Mutating a nanobody against the chemotaxis protein CheW

The target, CheW from Eubacteriales: MAAEVSKQYIIIYLNNIPHAIEIKYIESIIVMQNITRIPKAQSYFKGVINLRGDVVPVMSLRLRLKMDECDYTNSTRIIILKLEEHGAPVGVIVDAVKEVISLDDSDIEKLSYDETEEKASNSLGIGKYKDELISILNVPSIIGGEKKND

The starting nanobody, numbered sequentially along its chain: QVQLVESGGGLVQAGGSLKVSCAASGRTSDIEVMAWFRQAPGKEREFVSGIIEAGLRRYADSVKGRFTISRDNTKNTVSLQMDSLKPEDTAVYYCAADLSWRRSWTKPSDYDYWGQGTQVTVSS

Folding the sequences together gives this model.
């Protein structure tokens, strides 16, 4: 039987708004830990953590998506993302991790037909789940996207 | 600190069913992953099944379709429903947990917290 290709996503919350991250990018999910601040970093860059001996940069996903910051809670998590198996890991702080879902191509509606999809768009499209519409995050753009030169 | 206590082991005939459970206590609000491992006499401890807080599940190939893992995040318990049991399933079943989930999650080294185990014996 030819398997119908569905992708798995983790639903995370930012300001009570659900967003989806494709699991293929997720290396780990960890609880909050102390973040070593690095001066003069970009506003969304919070600093670095020591993860099993590795120094991993951590960003606020709220600030990266131009939302206001909030105080951390016991639901706050750091998601360690990688673009490739051997790529450099990057942590993103989210308000909460909710659940894992599967979506087929038919469940996803793309937001744009223009060239911005690969450059600046933080969303790849809209997925439908439990009668809600959920923005699917463009992980490559968010963690490997355009940044300002110093 | 997290403590894990397994229960529900016992003796069952081949083809039967058994449910083992694991209760976590202590600082349980931060448990990201819970898993079952098993160890038969003379063999290495092997991954059976795991589940993260968000509900992603994984099964070893040898138990797929026969075992079902479930997790109650409010009671911090994980259960393993074992159906169509075979003598080869005889082992001590250990509950494991960690505050972080890693993609590799089938290795004992991925888990800091372990229970004392519960014996499951499947007679032919």
């Amino acid at each position: 039987m030819a398997a119908e290709v569905s992708k798995q996503y983790i639903i995370i919350y930012l300001n009570n708004i659900p967003h989806a991250i494709e699991i293929k990018y997720i290396e780990s999910i960890i609880v909050m830990q102390n973040i070593t601040r690095i001066p003069k970093a970009q506003s969304y860059f919070k600093g670095v953590i020591n993860l099993r001996g590795d120094v991993v940069p951590v960003m606020s996903l709220r600030l990266r998506l131009k939302m206001d910051e909030c105080d951390y809670t016991n639901s706050t998590r750091i998601i360690i993302l990688k673009l490739e198996e051997h790529g450099a890991p990057v942590g993103v702080i989210v308000d909460a991790v909710k659940e894992v879902i599967s979506l087929d191509d038919s469940d996803i509606e793309k937001l744009s037909y223009d060239e911005t999809e690969e450059k600046a768009s933080n969303s790849l499209g809209i997925g439908k789940y439990k009668d809600e519409l959920i923005s699917i995050l463009n992980v490559p753009s968010i963690i490997g996207g355009e940044k300002k030169n110093d | 600190q997290v403590q894990l206590v397994e229960s529900g082991g016992g003796l069952v005939q081949a083809g039967g069913s058994l449910k083992v459970s694991c209760a976590a206590s202590g600082r349980t609000s931060d448990i990201e992953v819970m898993a079952w491992f098993r160890q038969a006499p003379g063999k290495e401890r092997e991954f059976v099944s795991g589940i993260i807080e968000a509900g992603l599940r994984r099964y070893a190939d040898s138990v797929k379709g026969r075992f079902t893992i479930s997790r109650d995040n409010t009671k911090n318990t994980v259960s393993l429903q074992m159906d169509s049991l075979k003598p080869e399933d005889t082992a001590v079943y250990y509950c494991a947990a960690d505050l972080s989930w890693r993609r590799s999650w089938t290795k004992p080294s991925d888990y800091d917290y372990w229970g004392q185990g519960t014996q499951v014996t499947v007679s032919s």

Every structure and outcome here is a computed prediction, and none has been checked by experiment.

1. Where is the R103L candidate predicted to land relative to the incumbent, the best design so far and for now the starting nanobody? Far below it. The binder's Arg103, in CDR3, hydrogen-bonds to the backbone of the target's Ile23 and Ile26. It also packs against the target's Glu27 and pairs with it backbone to backbone. Leucine's side chain cannot donate a hydrogen bond, and with it the complex has no reliable predicted arrangement, which suggests that arginine's polar tip helps to anchor the loop.

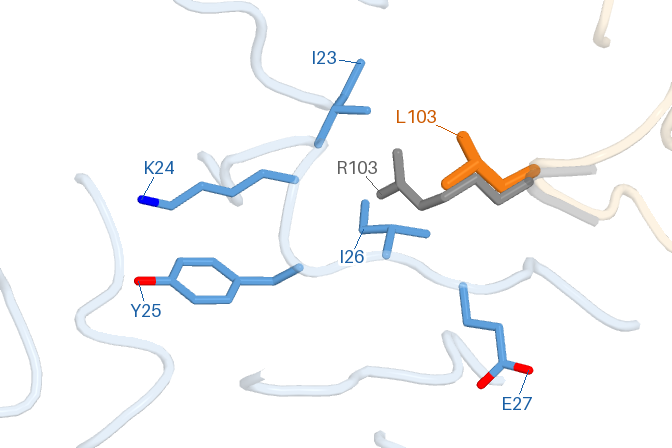
R103L beside the target's Ile23 through Glu27, with the old side chain in gray, the new one in orange and target residues in blue. The close-ups each come from a single predicted structure, whose polar contacts are dashed; the text counts only contacts that most of the models share.

2. Is predicted binding gained or reduced with R102L? Reduced, and sharply. The binder's Arg102, also in CDR3, rests against the target's Ser28 and Arg52, putting positive charge next to positive charge. Leucine removes that repulsion, yet the candidate cannot be placed on CheW with any confidence. Perhaps a branched, greasy side chain suits this polar spot poorly, but there are no dependable new contacts to check that against.

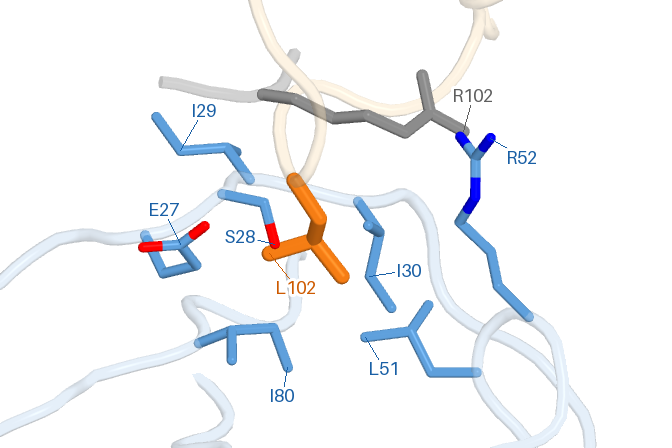
R102L, with the variant laid onto the earlier design's pose, near the target's Glu27, Ser28, Ile29, Ile30 and Arg52.

3. Could L56Q boost the binder's affinity for the target? No, it is predicted to weaken binding greatly. The binder's Leu56, in CDR2, nestles against the target's Ile23 and Val100, hydrocarbon against hydrocarbon. Glutamine is similar in size but ends in an amide that prefers water or a hydrogen-bonding partner. No trustworthy binding geometry emerges, so this small hydrophobic patch probably matters a good deal.

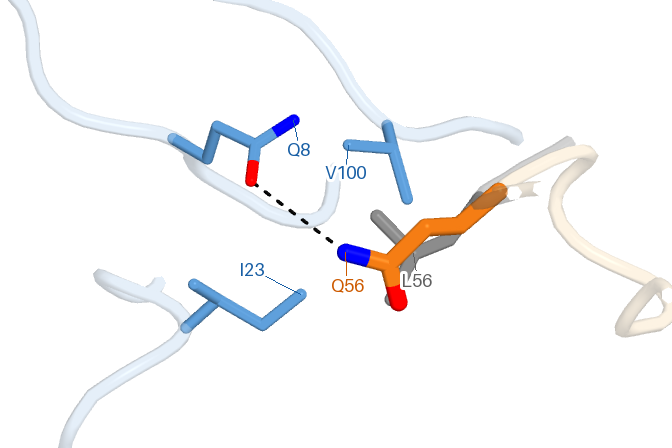
L56Q with the target's Gln8, Ile23 and Val100.

4. Should we expect the E32Y candidate to bind more tightly or more loosely than the incumbent? Much more loosely, by prediction. In CDR1, the binder's Glu32 lies against the target's Ile29 and forms a salt bridge with the target's Arg77. Tyrosine keeps the Ile29 contact but has no charge to offer Arg77. Either the missing salt bridge or the bulk of the ring could be responsible, since this mutation changes both at once.

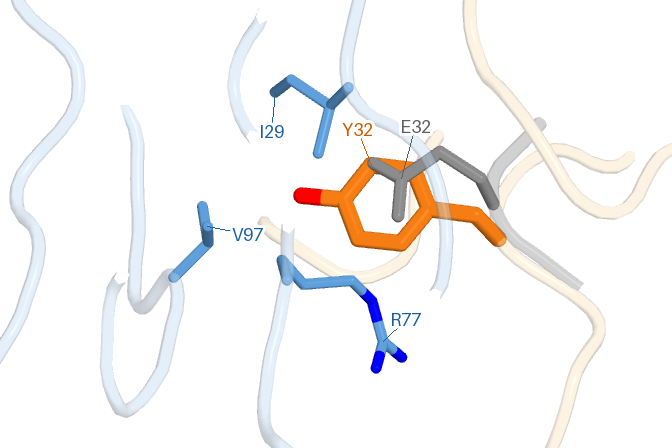
E32Y with the target's Ile29, Arg77 and Val97.

5. If D110I were made, would predicted binding suffer? No, it would improve. The binder's Asp110, in CDR3, only grazes the target's Arg52, and isoleucine makes no lasting contact with CheW at all. The contacts therefore don't explain the gain. An effect on the loop's shape, or from shedding a negative charge, is possible but unproven. D110I is carried forward, and this candidate becomes the incumbent.

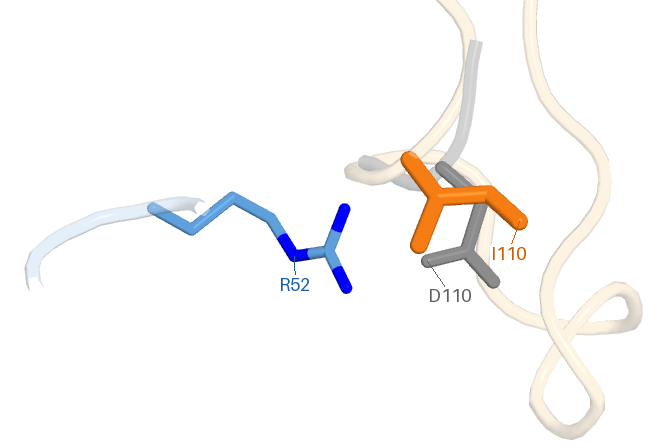
D110I and the target's Arg52.

6. Where does L56Q land in the predictions when it is made on this new incumbent? Far below it. Once more the binder gives up the packing of Leu56 against the target's Ile23 and Val100, and once more the model finds no convincing way to seat it. Seeing the same result on two backgrounds strengthens the inference that this patch needs a nonpolar partner.

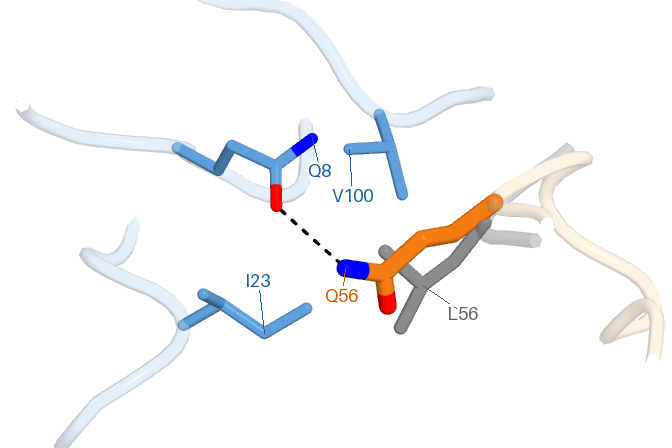
L56Q on the D110I background, with the target's Gln8, Ile23 and Val100.

7. Is binding predicted to be gained or reduced with E53R? Gained. The binder's Glu53, in CDR2, forms a salt bridge with the target's Arg77, and the mutation replaces it with a positive charge close to that same arginine. Simple electrostatics would argue for a loss, so these contacts do not account for the result. We can at least infer that a salt bridge seen in a model need not be worth preserving. The incumbent now carries both D110I and E53R.

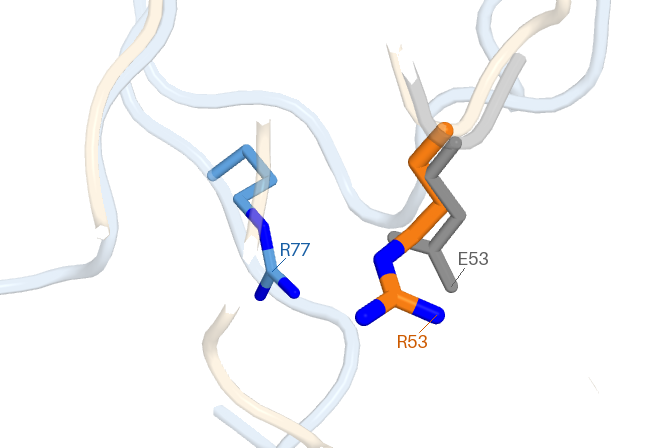
E53R and the target's Arg77.

8. Could R103M raise the affinity? No, predicted binding is plainly weaker. Methionine at the binder's position 103 keeps the main-chain hydrogen bond with the target's Glu27, which needs no particular side chain. It loses arginine's packing on Glu27 and the hydrogen bonds to the backbone of the target's Ile23 and Ile26. A long, flexible chain is apparently not enough without the donor groups at its end.

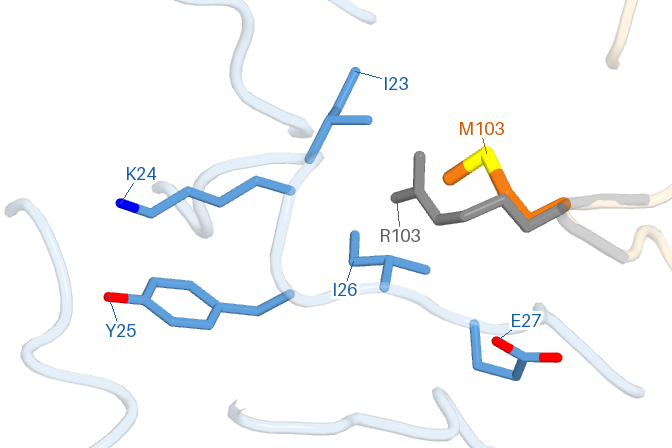
R103M with the target's Ile23, Lys24, Tyr25, Ile26 and Glu27.

9. Does the S29F candidate hold the target more tightly or more loosely in the model? Neither; it binds about as well as the incumbent. The binder's Ser29, in CDR1, just brushes the target's Arg77, whereas phenylalanine reaches over to lie on the target's Asn74 and Ser75. These are small polar residues, which may offer an aromatic ring little hydrophobic reward. Added contact brings no clear benefit here, and Ser29 stays.

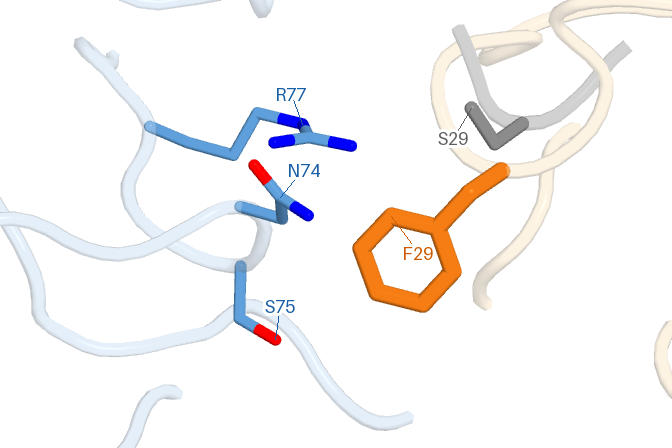
S29F with the target's Asn74, Ser75 and Arg77.

10. Would E32F hurt predicted binding? Yes, binding would suffer. In the present incumbent, the binder's Glu32 still packs against the target's Ile29 but no longer forms its salt bridge with Arg77. Phenylalanine keeps the Ile29 contact and adds the target's Val97, which looks attractive on paper. Since there is no salt bridge to lose this time, the drop, together with that of tyrosine, hints that a large ring is itself unwelcome.

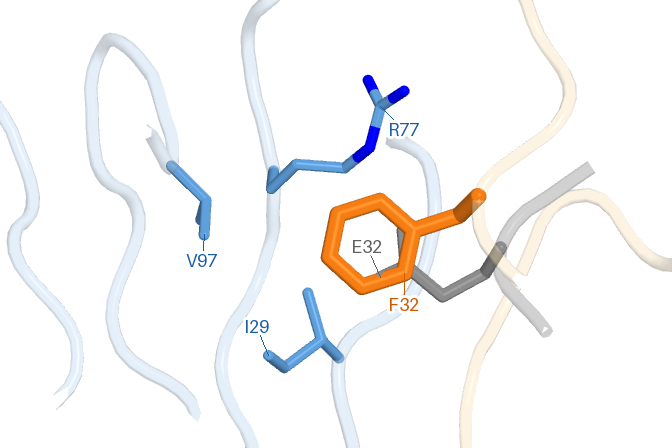
E32F with the target's Ile29, Arg77 and Val97.

11. Where does the model put the R102S candidate relative to the incumbent? About on par. Serine gives up the packing of the binder's Arg102 against the target's Ser28 and Arg52, and makes only glancing contact with Glu27 and Ser28. It also removes the repulsion with Arg52, so loss and relief may cancel. Arginine is retained, though it seems dispensable on this background, and its absence alone may not be what undid the leucine candidate.

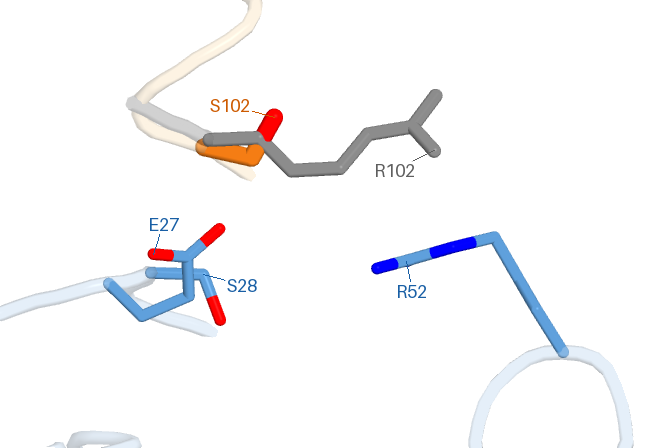
R102S with the target's Glu27, Ser28 and Arg52.

12. Is modelled binding gained or reduced with S100T? Neither; it is essentially unchanged. The binder's Ser100, in CDR3, sits against the target's Ile30, and threonine does the same. The mutation keeps the hydroxyl and adds a methyl group, for which there seems to be room but no particular use. The incumbent keeps its serine.

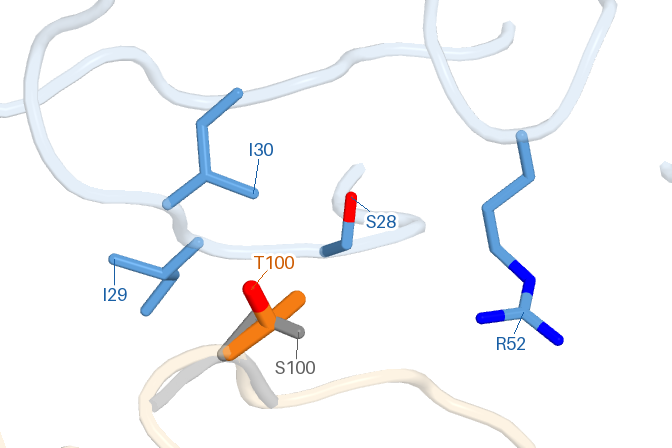
S100T with the target's Ser28, Ile29, Ile30 and Arg52.

13. Could R103Y strengthen binding? No, the prediction is a steep decline. Tyrosine at the binder's position 103 preserves both the packing and the main-chain hydrogen bond with the target's Glu27. What disappears is the hydrogen bonding to the backbone of the target's Ile23 and Ile26. Tyrosine does have a donor, but a lone hydroxyl on a rigid ring presumably cannot reproduce the geometry of arginine's guanidinium group.

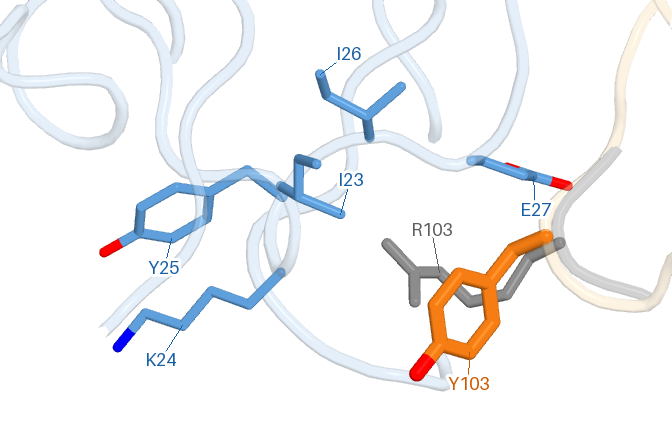
R103Y with the target's Ile23, Lys24, Tyr25, Ile26 and Glu27.

14. Made on the current incumbent, does R103L bind more tightly or more loosely? Far more loosely, the model says. This time we have contacts to inspect: the binder's Leu103 packs on the target's Glu27 and keeps the backbone pairing with it, but offers nothing to the target's Ile23 and Ile26. As with tyrosine, the Glu27 contacts survive and the candidate still falls, pointing to the side-chain hydrogen bonds as arginine's main contribution.

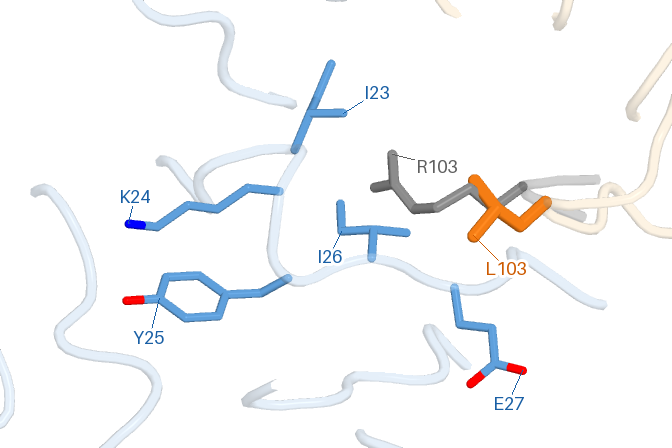
R103L on the D110I and E53R background, with the target's Ile23 through Glu27.

15. If G55R were made, would binding be expected to suffer? Yes, severely. The binder's Gly55, in CDR2, lightly touches the target's Val100, and arginine finds no consistent contact with the target. Glycine sits between the binder's Ala54, which hydrogen-bonds backbone to backbone with Val100, and Leu56, which packs on it. A large side chain may crowd this close approach, or the turn may need backbone angles that only glycine adopts easily.

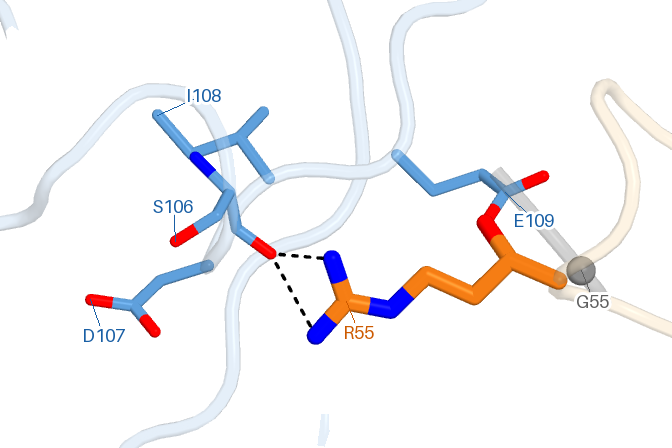
G55R, with the old binder laid onto the new pose, near the target's Ser106, Asp107, Ile108 and Glu109.

16. Where is the R102D candidate predicted to stand against the incumbent? Roughly level with it. We might expect aspartate at the binder's position 102 to pair with the target's Arg52, but no such salt bridge appears. It loses the packing on Ser28 and Arg52 and sits near the target's Glu27, trading one like-charge neighbor for another. With opposite charges on either side, this spot seems to favor neither sign, and Arg102 remains.

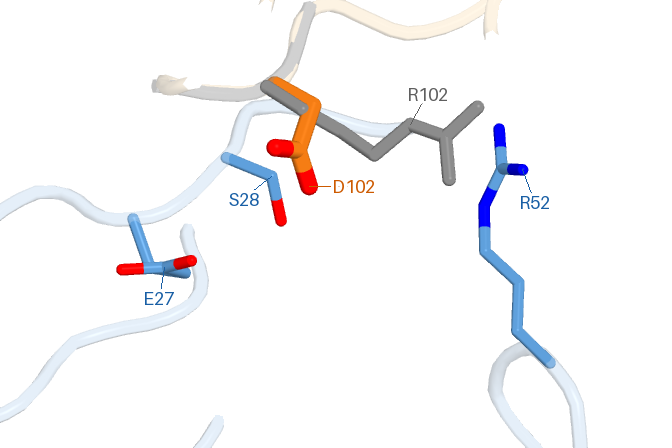
R102D with the target's Glu27, Ser28 and Arg52.

17. Does R103H bring a gain or a reduction in predicted binding? A large reduction. Histidine at the binder's position 103 retains only the main-chain hydrogen bond to the target's Glu27. Its ring can donate hydrogen bonds, but it is shorter than arginine and mostly uncharged at neutral pH. It probably cannot reach the backbone of the target's Ile23 and Ile26.

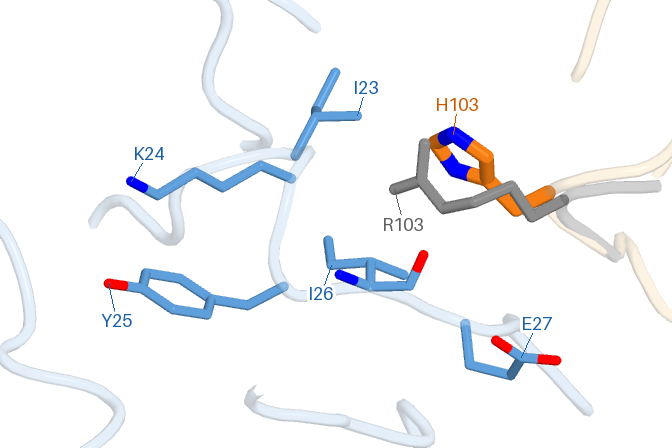
R103H with the target's Ile23, Lys24, Tyr25, Ile26 and Glu27.

18. Could R103E boost affinity? No, it is predicted to cut it heavily. The binder's Glu103 keeps the backbone pairing with the target's Glu27 but loses the other contacts that arginine makes. A carboxylate accepts hydrogen bonds, so it is a poor partner for the backbone carbonyls of Ile23 and Ile26. The binder's Glu32 also comes away from the target's Ile29, suggesting that the disturbance spreads beyond CDR3.

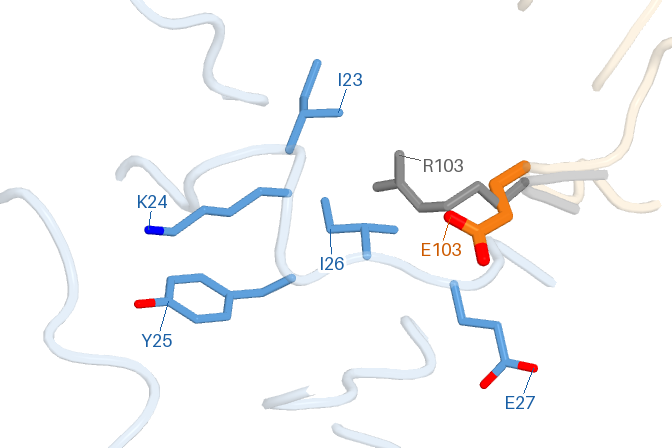
R103E with the target's Ile23, Lys24, Tyr25, Ile26 and Glu27.

The best design overall is the starting nanobody with D110I and E53R. It has a confidently modelled interface and is predicted to bind far better than the start.

Its sequence: QVQLVESGGGLVQAGGSLKVSCAASGRTSDIEVMAWFRQAPGKEREFVSGIIRAGLRRYADSVKGRFTISRDNTKNTVSLQMDSLKPEDTAVYYCAADLSWRRSWTKPSIYDYWGQGTQVTVSS

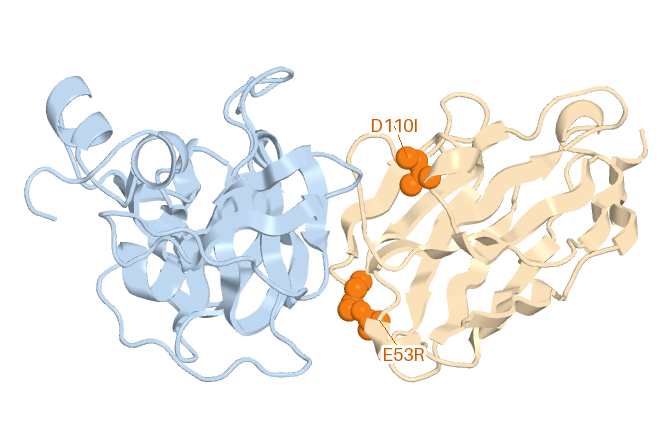
The whole final complex, with the target in pale blue, the binder in pale orange and the side chains that differ from the start as orange spheres.

So what does CheW want from a binder? The predictions favor one that meets its strands backbone to backbone, as the binder's Arg103, Trp101 and Ala54 do with the target's Glu27, Ile29 and Val100, respectively. Trp101 also packs on the target's Ile26, Ser28 and Ile29, and Ala54 on its Glu99, though neither binder residue is tested by mutation. The clearest preference is for arginine at binder position 103, with the reach and donors to engage the backbone of the target's Ile23 and Ile26. Leucine, methionine, tyrosine, histidine and glutamate all fall short there.

Elsewhere on the binder, the predictions favor nonpolar leucine over glutamine at 56, against the target's Ile23 and Val100, along with glycine over arginine at 55 and glutamate over an aromatic ring at 32. They prefer arginine at 53 and isoleucine at 110 to the original acids, for reasons the contacts leave open. There is latitude at 29 for serine or phenylalanine, at 100 for serine or threonine, and at 102 for arginine, serine or aspartate, although leucine at 102 does badly on the starting design. Above all, the predictions argue against giving up the hydrogen bonds of Arg103, making position 56 polar, or adding bulk at 32 and 55.